# Reading the interface between a minibinder and response regulator Rcp1

Target, the response regulator Rcp1 from Bacteroidota (possibly one domain of it): MSDEIQILLIEDDQDDVDLFQYALQTNAVACELNVIMQGDEIAPYLATSPSQPDIIVMDLNLPLVHGRDVLKQIKATDHFRQVPVLVLTTSSANEDRDYCYAMGANEFITKPTTLAGFNSLMSAIVHLTGTGSR

Starting minibinder, 93 residues: SEQEKRDVEEIKEFVREMKKQLTPPNAFVQFALLINLAKMLGFYRFARNVFRAAKNFPKTGDFEKLERELDEAYREFLRDMRSGKKGNRKRRR

Modelled complex:
Amino acid sequence: MSDEIQILLIEDDQDDVDLFQYALQTNAVACELNVIMQGDEIAPYLATSPSQPDIIVMDLNLPLVHGRDVLKQIKATDHFRQVPVLVLTTSSANEDRDYCYAMGANEFITKPTTLAGFNSLMSAIVHLTGTGSR
Amino acid sequence: SEQEKRDVEEIKEFVREMKKQLTPPNAFVQFALLINLAKMLGFYRFARNVFRAAKNFPKTGDFEKLERELDEAYREFLRDMRSGKKGNRKRRR
Repeated sequence: MSDEIQILLIEDDQDDVDLFQYALQTNAVACELNVIMQGDEIAPYLATSPSQPDIIVMDLNLPLVHGRDVLKQIKATDHFRQVPVLVLTTSSANEDRDYCYAMGANEFITKPTTLAGFNSLMSAIVHLTGTGSR
Repeated sequence: SEQEKRDVEEIKEFVREMKKQLTPPNAFVQFALLINLAKMLGFYRFARNVFRAAKNFPKTGDFEKLERELDEAYREFLRDMRSGKKGNRKRRR
């Protein structure tokens, strides 16, 4: 139980939450998944959580707050600043990619439509949680 | 529009190739990829129908039902496109 990767998923679409969870299960990624679906829940979570996740996976298209602001908020919070952030989004715009990296995102991945892209996503999660390099 | 026609052809090609290789072990990933593609191209109604077909498969293991429901979702998609119906694009970004 305690050896599981602790993943915080910030995603407003329940179907995408379910798909992500099933993808981890089918690839035998032992994880505990915590989900924030509403943007206004992020600040309270950052302020009150007693432990940090091993990785944050987040979408840019979030209700109530812009995903760019969420990323900035995570990196401005001392307790969470070193936590790797993987942006997983439908956007493939270079502007979004460049902004996310400039704000400290560790990976920017467009939601995969190919098996190779899917495998890259799973590898990125394992890599970011396994090495601790930042 | 010509972009919409290209997008519809991309879905058709994906489904054609998917059906050639669809097996119980790969079914969930293949459906997830199709859902992501459909959402990326703005076909949100189709994506939702594909998700509905797939969501219980990990629990039931009923591959024949999964295939039938995919076929139903796909036929509805094709009918919508022939009638000029546009997909719901609220979540394109």

The site on the target has a largely hydrophobic patch, formed by helical residues Leu19, Tyr22, Ala23, Leu115 and Phe118. Beside it lie a loop running from Lys111 to Thr114 and an acidic cluster of Asp13, Asp15, Asp16 and Asp18. The binder lays its second helix across this surface, with smaller contacts from its third helix and C-terminal tail.

All structures and binding outcomes here are computed rather than measured. Each variant is built on the running best and compared with it.

## p.Ala32Tyr

The p.Ala32Tyr variant looks, in prediction, like a far better binder than the starting design. Ala32, on the binder's second helix, only grazes target Leu19. Tyrosine packs against Leu19 and reaches target Pro112 and Phe118 too, so its ring probably fills hydrophobic space that a methyl group leaves empty. This becomes the running best.

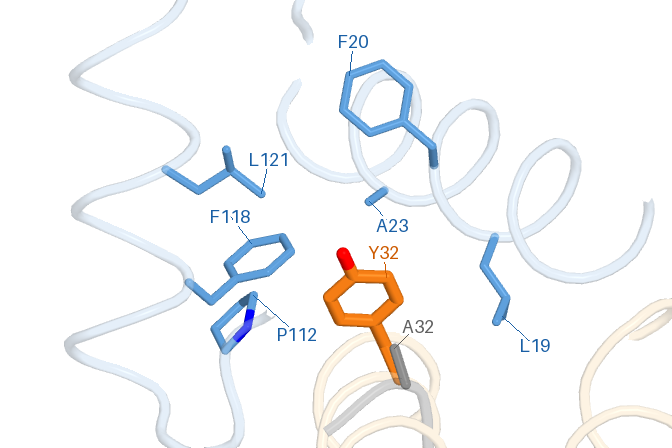
p.Ala32Tyr near target Leu19, Pro112 and Phe118, with the old side chain gray, the new one orange and target residues blue. Each close-up shows one of several predicted models, with close polar atoms joined by dashes; the text counts only contacts that most of the models share.

## p.Lys39His and p.Met40Ser

Checked in silico, p.Lys39His with p.Met40Ser looks like a downgrade. On the second helix, Lys39 forms salt bridges with target Asp13 and Asp16, while Met40 rests on target Thr113. Histidine merely brushes Asp16, and serine makes no steady contact. Binder Pro58 and Arg93 also lose their packing on target Tyr22 and Asn61, respectively. This variant alone cannot apportion the cost between the two mutations, and neither is kept.

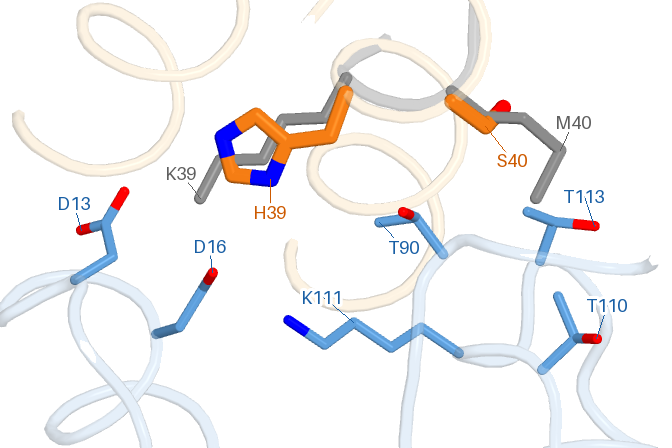
p.Lys39His and p.Met40Ser with target Asp13, Asp16, Lys111 and Thr113.

## p.Tyr32Lys

The binder is changed by p.Tyr32Lys, and a severe impairment of binding is predicted. Tyr32 packs among target Leu19, Pro112 and Phe118, whereas the lysine variant cannot be placed on the target with confidence. Burying a charge among those nonpolar groups would plausibly be costly. Tyrosine stays.

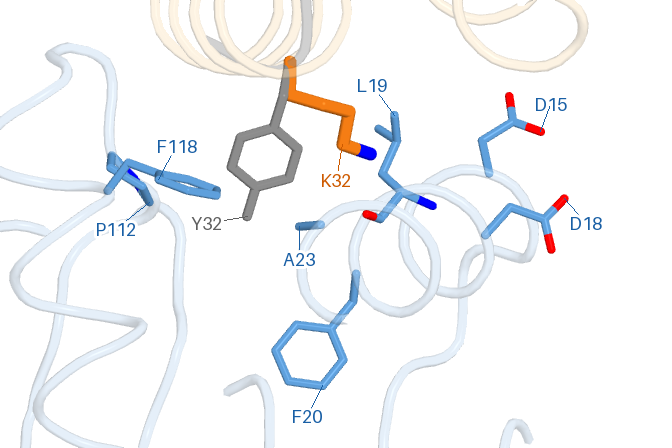
p.Tyr32Lys laid onto the earlier design's pose, near target Leu19, Pro112 and Phe118.

## p.Leu37Gln

The computed outcome of p.Leu37Gln is a complex about as stable as before. Both side chains lie against target Thr113 from the second helix, which suggests that this contact does not demand a hydrophobic residue. Binder Arg93 slips off target Asn61 at no evident cost. The running best keeps leucine.

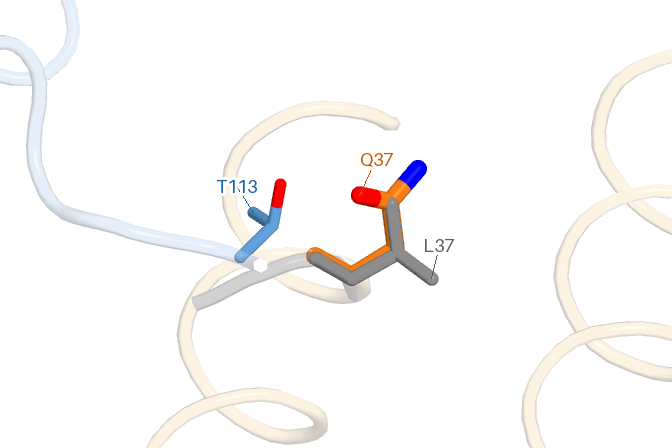
p.Leu37Gln beside target Thr113.

## p.Val29Met

With p.Val29Met, the binder's predicted affinity falls. Val29, early in the second helix, packs against target Phe118. Methionine keeps that contact and adds target Leu115, while binder Arg93 leaves target Asn61. These contacts do not readily explain the decline, though ordering a longer, more flexible side chain may carry a cost. Valine is retained.

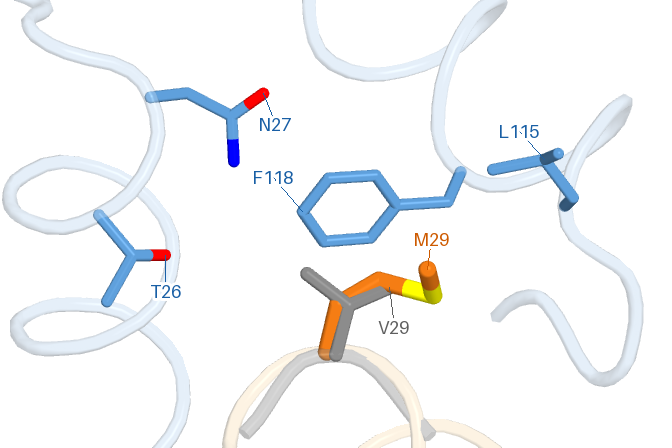
p.Val29Met near target Leu115 and Phe118.

## p.Lys39His

The p.Lys39His variant is predicted to bind worse than the running best. The salt bridges to target Asp13 and Asp16 give way to a glancing touch on Asp16, and binder Met40 comes off target Thr113. Histidine is shorter than lysine and mostly neutral, so it is probably a poor partner for two carboxylates. This mutation hurts even without p.Met40Ser, and Lys39 stays.

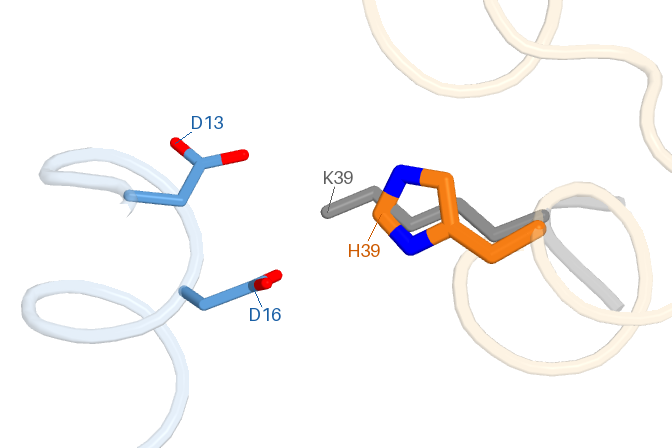
p.Lys39His facing target Asp13 and Asp16.

## p.Arg93Glu

In silico, p.Arg93Glu looks like a wash. In the running best's model, the binder's terminal arginine bridges to target Glu11, Asp16 and Asp59 and packs on Asn61, though it also sits near the like charge of target Lys111. Glutamate holds no steady contact. That so much can go without consequence suggests a mobile tail with transient salt bridges. The mutation is not adopted.

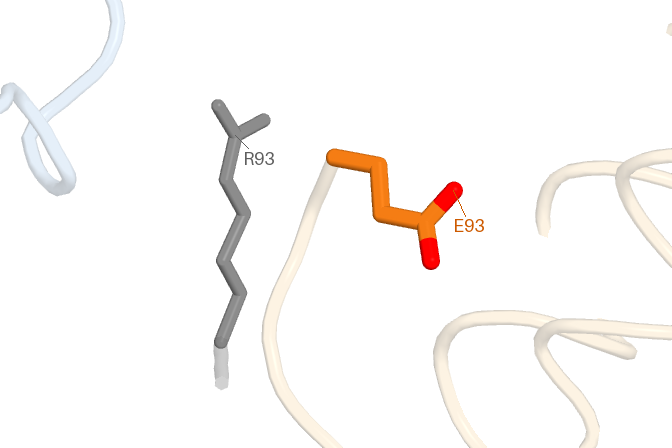
p.Arg93Glu with the old binder laid onto the new pose, and no target residue near enough to draw.

## p.Arg93Asp

The binder is changed by p.Arg93Asp, with no net effect expected on binding. Like glutamate, the shorter aspartate gives up arginine's contacts and finds no lasting replacement. A loose tail can presumably carry a negative charge away from the target's acidic surface. Arginine remains.

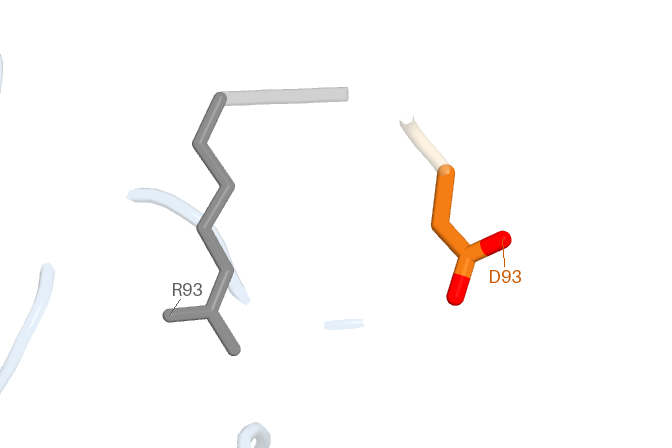
p.Arg93Asp with the old binder laid onto the new pose, and no target residue within drawing range.

## p.Leu33Val

The modelled outcome of p.Leu33Val is a strongly destabilized complex. From the second helix, Leu33 lies along target Pro112, Thr113, Thr114 and Leu115. Valine keeps the last three but misses Pro112. Binder Gln30 picks up target Leu115, while binder Pro58 and Arg93 lose their packing on target Tyr22 and Asn61. Leucine's extra reach probably matters, and β-branched valine also suits a helix less well. Leucine stays.

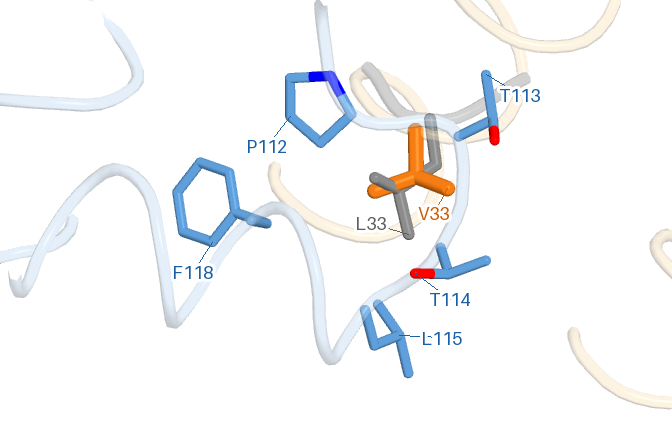
p.Leu33Val along target Pro112, Thr113, Thr114 and Leu115.

## p.Arg93Ala

With p.Arg93Ala, predicted affinity holds steady. Alanine keeps none of the tail arginine's contacts, and binder Met40 also leaves target Thr113. Removing the charge thus matters as little as reversing it, again consistent with a loosely held terminus. The running best is unchanged.

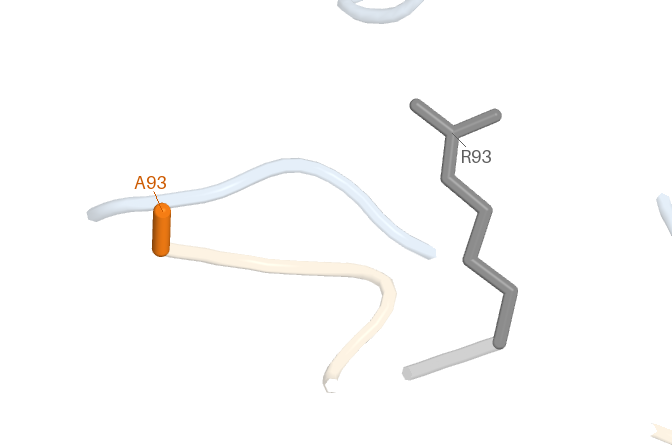
p.Arg93Ala with the old binder laid onto the new pose, and no target residue close enough to appear.

## p.Asn36Asp

The p.Asn36Asp variant is modelled as a far worse binder than the running best. Asn36, on the second helix, packs against target Lys111 and hydrogen-bonds to the backbone of target Pro112. With aspartate, no reliable bound arrangement emerges. Proline's backbone offers only a carbonyl, which needs a donor, so aspartate probably sets a negative charge against an oxygen to which it cannot donate. Asparagine is kept.

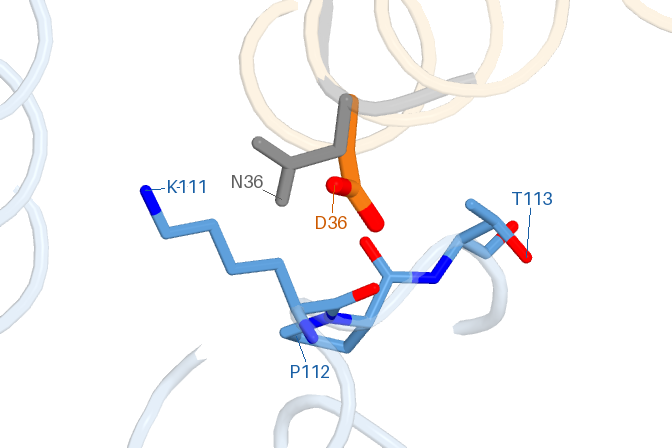
p.Asn36Asp laid onto the earlier design's pose, beside target Lys111, Pro112 and Thr113.

## p.Tyr32Met

Checked computationally, p.Tyr32Met looks like a downgrade. Methionine preserves tyrosine's packing on target Leu19 and Phe118 but loses Pro112. Hydrophobicity alone seems insufficient here, and a broad, rigid ring probably spans the three residues better than a flexible chain. Tyrosine is retained.

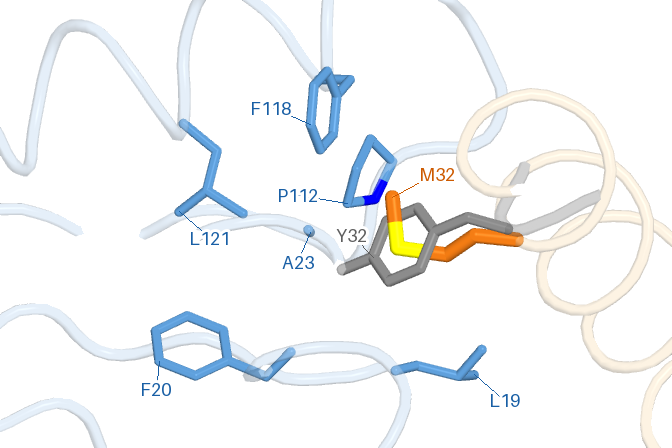
p.Tyr32Met among target Leu19, Pro112 and Phe118.

## p.Phe51Tyr

The binder is changed by p.Phe51Tyr, and the prediction is no net effect on binding. Phe51, on the third helix, lies against target Asp15, Asp18 and Leu19. Tyrosine does the same and adds a hydrogen bond to Asp18, which may merely replace bonds that both partners make with water. The mutation is not carried forward.

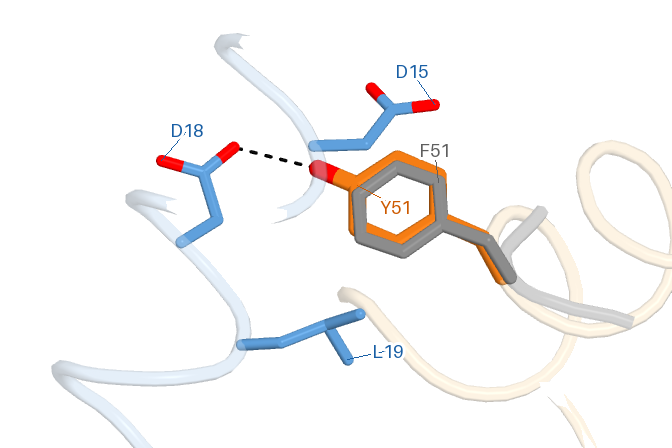
p.Phe51Tyr against target Asp15, Asp18 and Leu19.

## p.Met40Arg and p.Pro58Lys

The predicted outcome of p.Met40Arg with p.Pro58Lys is a more stable complex. Arg40 keeps methionine's contact with target Thr113 and adds a hydrogen bond to the backbone of target Lys111. On the third helix, Lys58 keeps proline's contact with target Tyr22 and hydrogen-bonds to target Gln25. Both long side chains can pack with their stems while donating from their tips.

The core contacts shift as well. Binder Tyr32 gains target Phe20 and Ala23, and binder Val29 gains Ala23, while binder Phe28 leaves target Leu19 and Ala23 and binder Asn36 stops packing on target Lys111. Neither mutation can be credited separately, and both enter the running best.

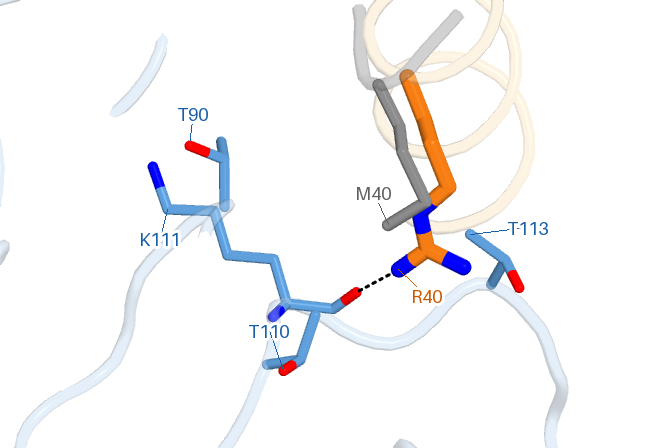
p.Met40Arg near target Thr110, Lys111 and Thr113.

## p.Ala54Arg

With p.Ala54Arg, computed affinity falls sharply. Ala54, on the third helix, only skims target Tyr22, whereas arginine presses on both Tyr22 and Leu19. Meanwhile, binder Val29 and Tyr32 lose their newly gained contacts with target Ala23, and Tyr32 loses target Phe20. The bulky, charged side chain may act as a wedge that unseats the second helix. Alanine stays.

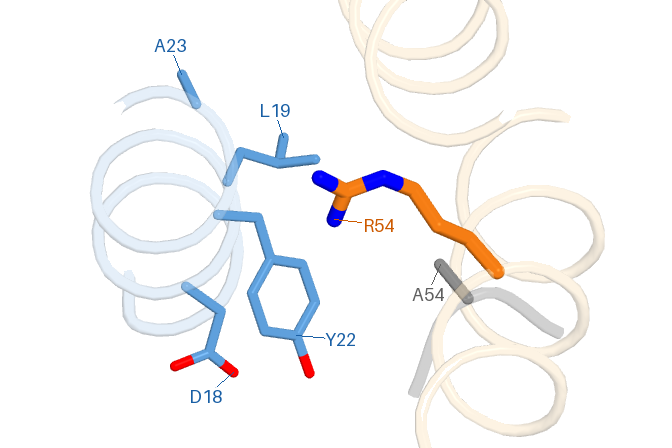
p.Ala54Arg near target Leu19 and Tyr22.

## p.Phe51Ala

The p.Phe51Ala variant looks, in prediction, like a better binder than the running best. Of the ring's partners, target Asp15, Asp18 and Leu19, alanine keeps only Asp15. However, binder Ala54 now packs on target Leu19, binder Lys55 on target Asp15 and binder Asn36 again on target Lys111, although binder Leu33 loses target Leu115. Removing the ring probably lets the third helix settle closer, which tyrosine would not allow. This becomes the running best.

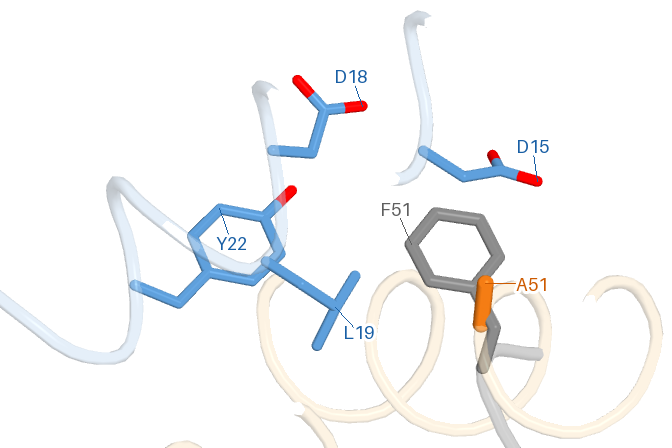
p.Phe51Ala near target Asp15, Asp18 and Leu19.

## p.Phe28Leu

In silico, p.Phe28Leu looks like a major downgrade. Phe28, early in the second helix, now packs against target Tyr22 and Thr26. Leucine holds only Tyr22, and the binder adopts a different pose. The aromatic ring may help fix the binder's orientation, so phenylalanine is kept.

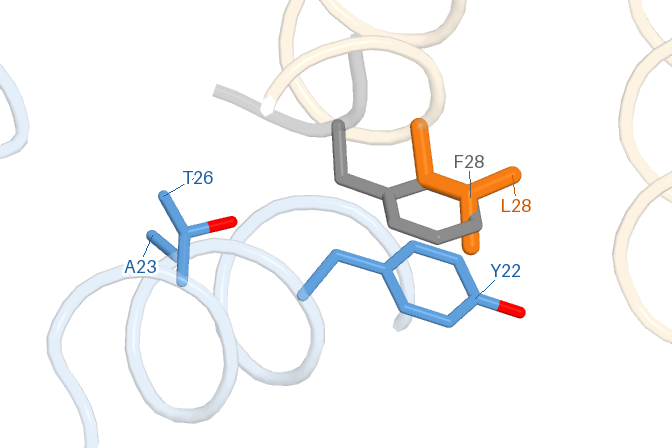
p.Phe28Leu near target Tyr22, Ala23 and Thr26.

## p.Arg93Leu

The binder is changed by p.Arg93Leu, and modelled binding is essentially unaffected. In the current running best, the tail arginine just brushes target Asp12 and Pro63, and leucine makes no consistent contact. A hydrophobic side chain seems to find no more purchase here than the others. Arginine remains.

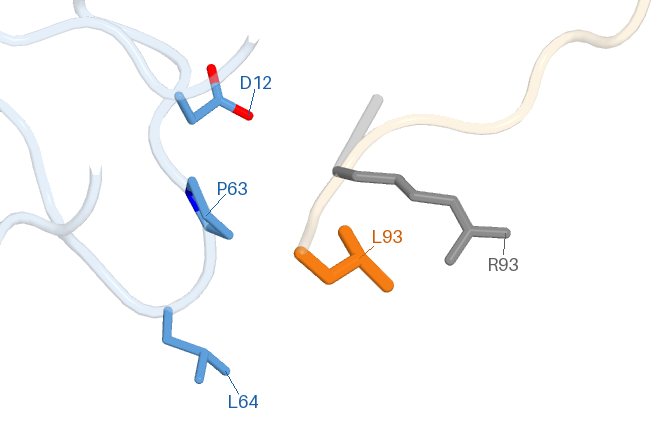
p.Arg93Leu with target Asp12, Pro63 and Leu64.

## p.Tyr32Leu

The computed outcome of p.Tyr32Leu is a greatly destabilized complex. Tyr32 by now touches target Leu19, Phe20, Ala23, Pro112 and Phe118, of which leucine retains only Phe118. Binder Ala54 also loses target Leu19, and binder Lys55 stops packing on target Asp15 and Asp18. Leucine is probably too short to span the pocket, with effects that spread to the third helix. Tyrosine stays.

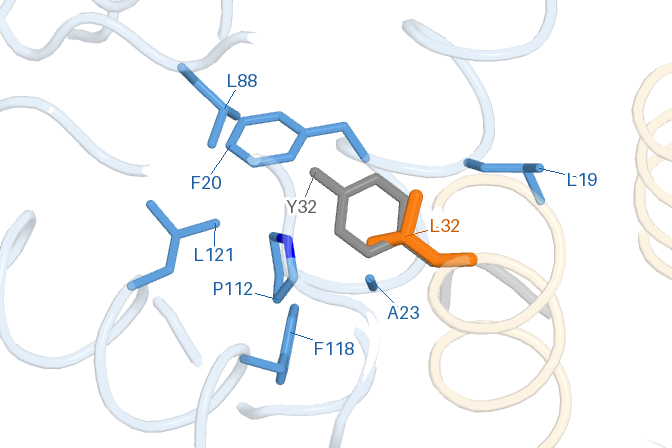
p.Tyr32Leu among target Leu19, Phe20, Ala23, Pro112 and Phe118.

## The resulting design

The best design overall carries p.Ala32Tyr, p.Met40Arg, p.Phe51Ala and p.Pro58Lys. It is predicted to bind far better than the starting design, with a confidently modelled interface.

Its sequence: SEQEKRDVEEIKEFVREMKKQLTPPNAFVQFYLLINLAKRLGFYRFARNVARAAKNFKKTGDFEKLERELDEAYREFLRDMRSGKKGNRKRRR

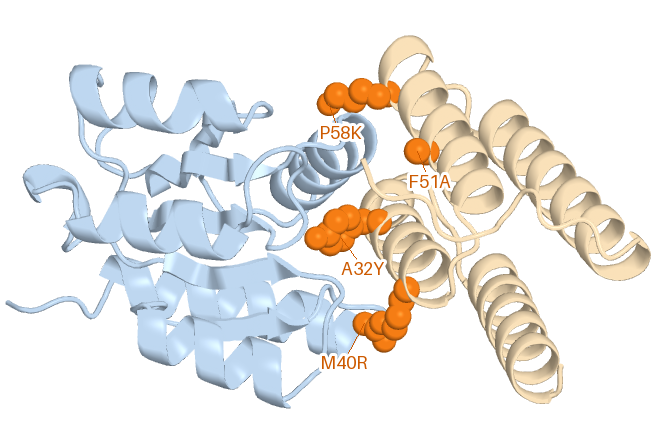
The whole final complex, with the target pale blue, the binder pale orange and side chains that differ from the start as orange spheres.

## What this target wants from a binder

The predictions favor a second helix anchored by a large aromatic at binder position 32, where tyrosine outperforms alanine, methionine, leucine and lysine in the pocket around target Leu19, Pro112 and Phe118. Around it, they favor the ring of Phe28 on target Tyr22, compact Val29 on target Phe118, and Leu33 reaching target Pro112.

The polar positions appear just as specific. The models prefer a neutral donor, Asn36, for the backbone of target Pro112 and a long cation, Lys39, for target Asp13 and Asp16. Binder Arg40 and Lys58, tested only as a pair, are favored at the edges. On the third helix, alanines at 51 and 54 seem to allow a close approach, with binder Lys55 forming salt bridges to target Asp15 and Asp18 in the final model.

Binder position 37 tolerates glutamine, and position 93 is indifferent to every replacement tried. The predictions argue against shrinking the anchors at 28, 32 and 33, placing lysine at 32 or aspartate at 36, weakening the charge at 39, and adding bulk at 29 or 54, even when that bulk brings new contacts.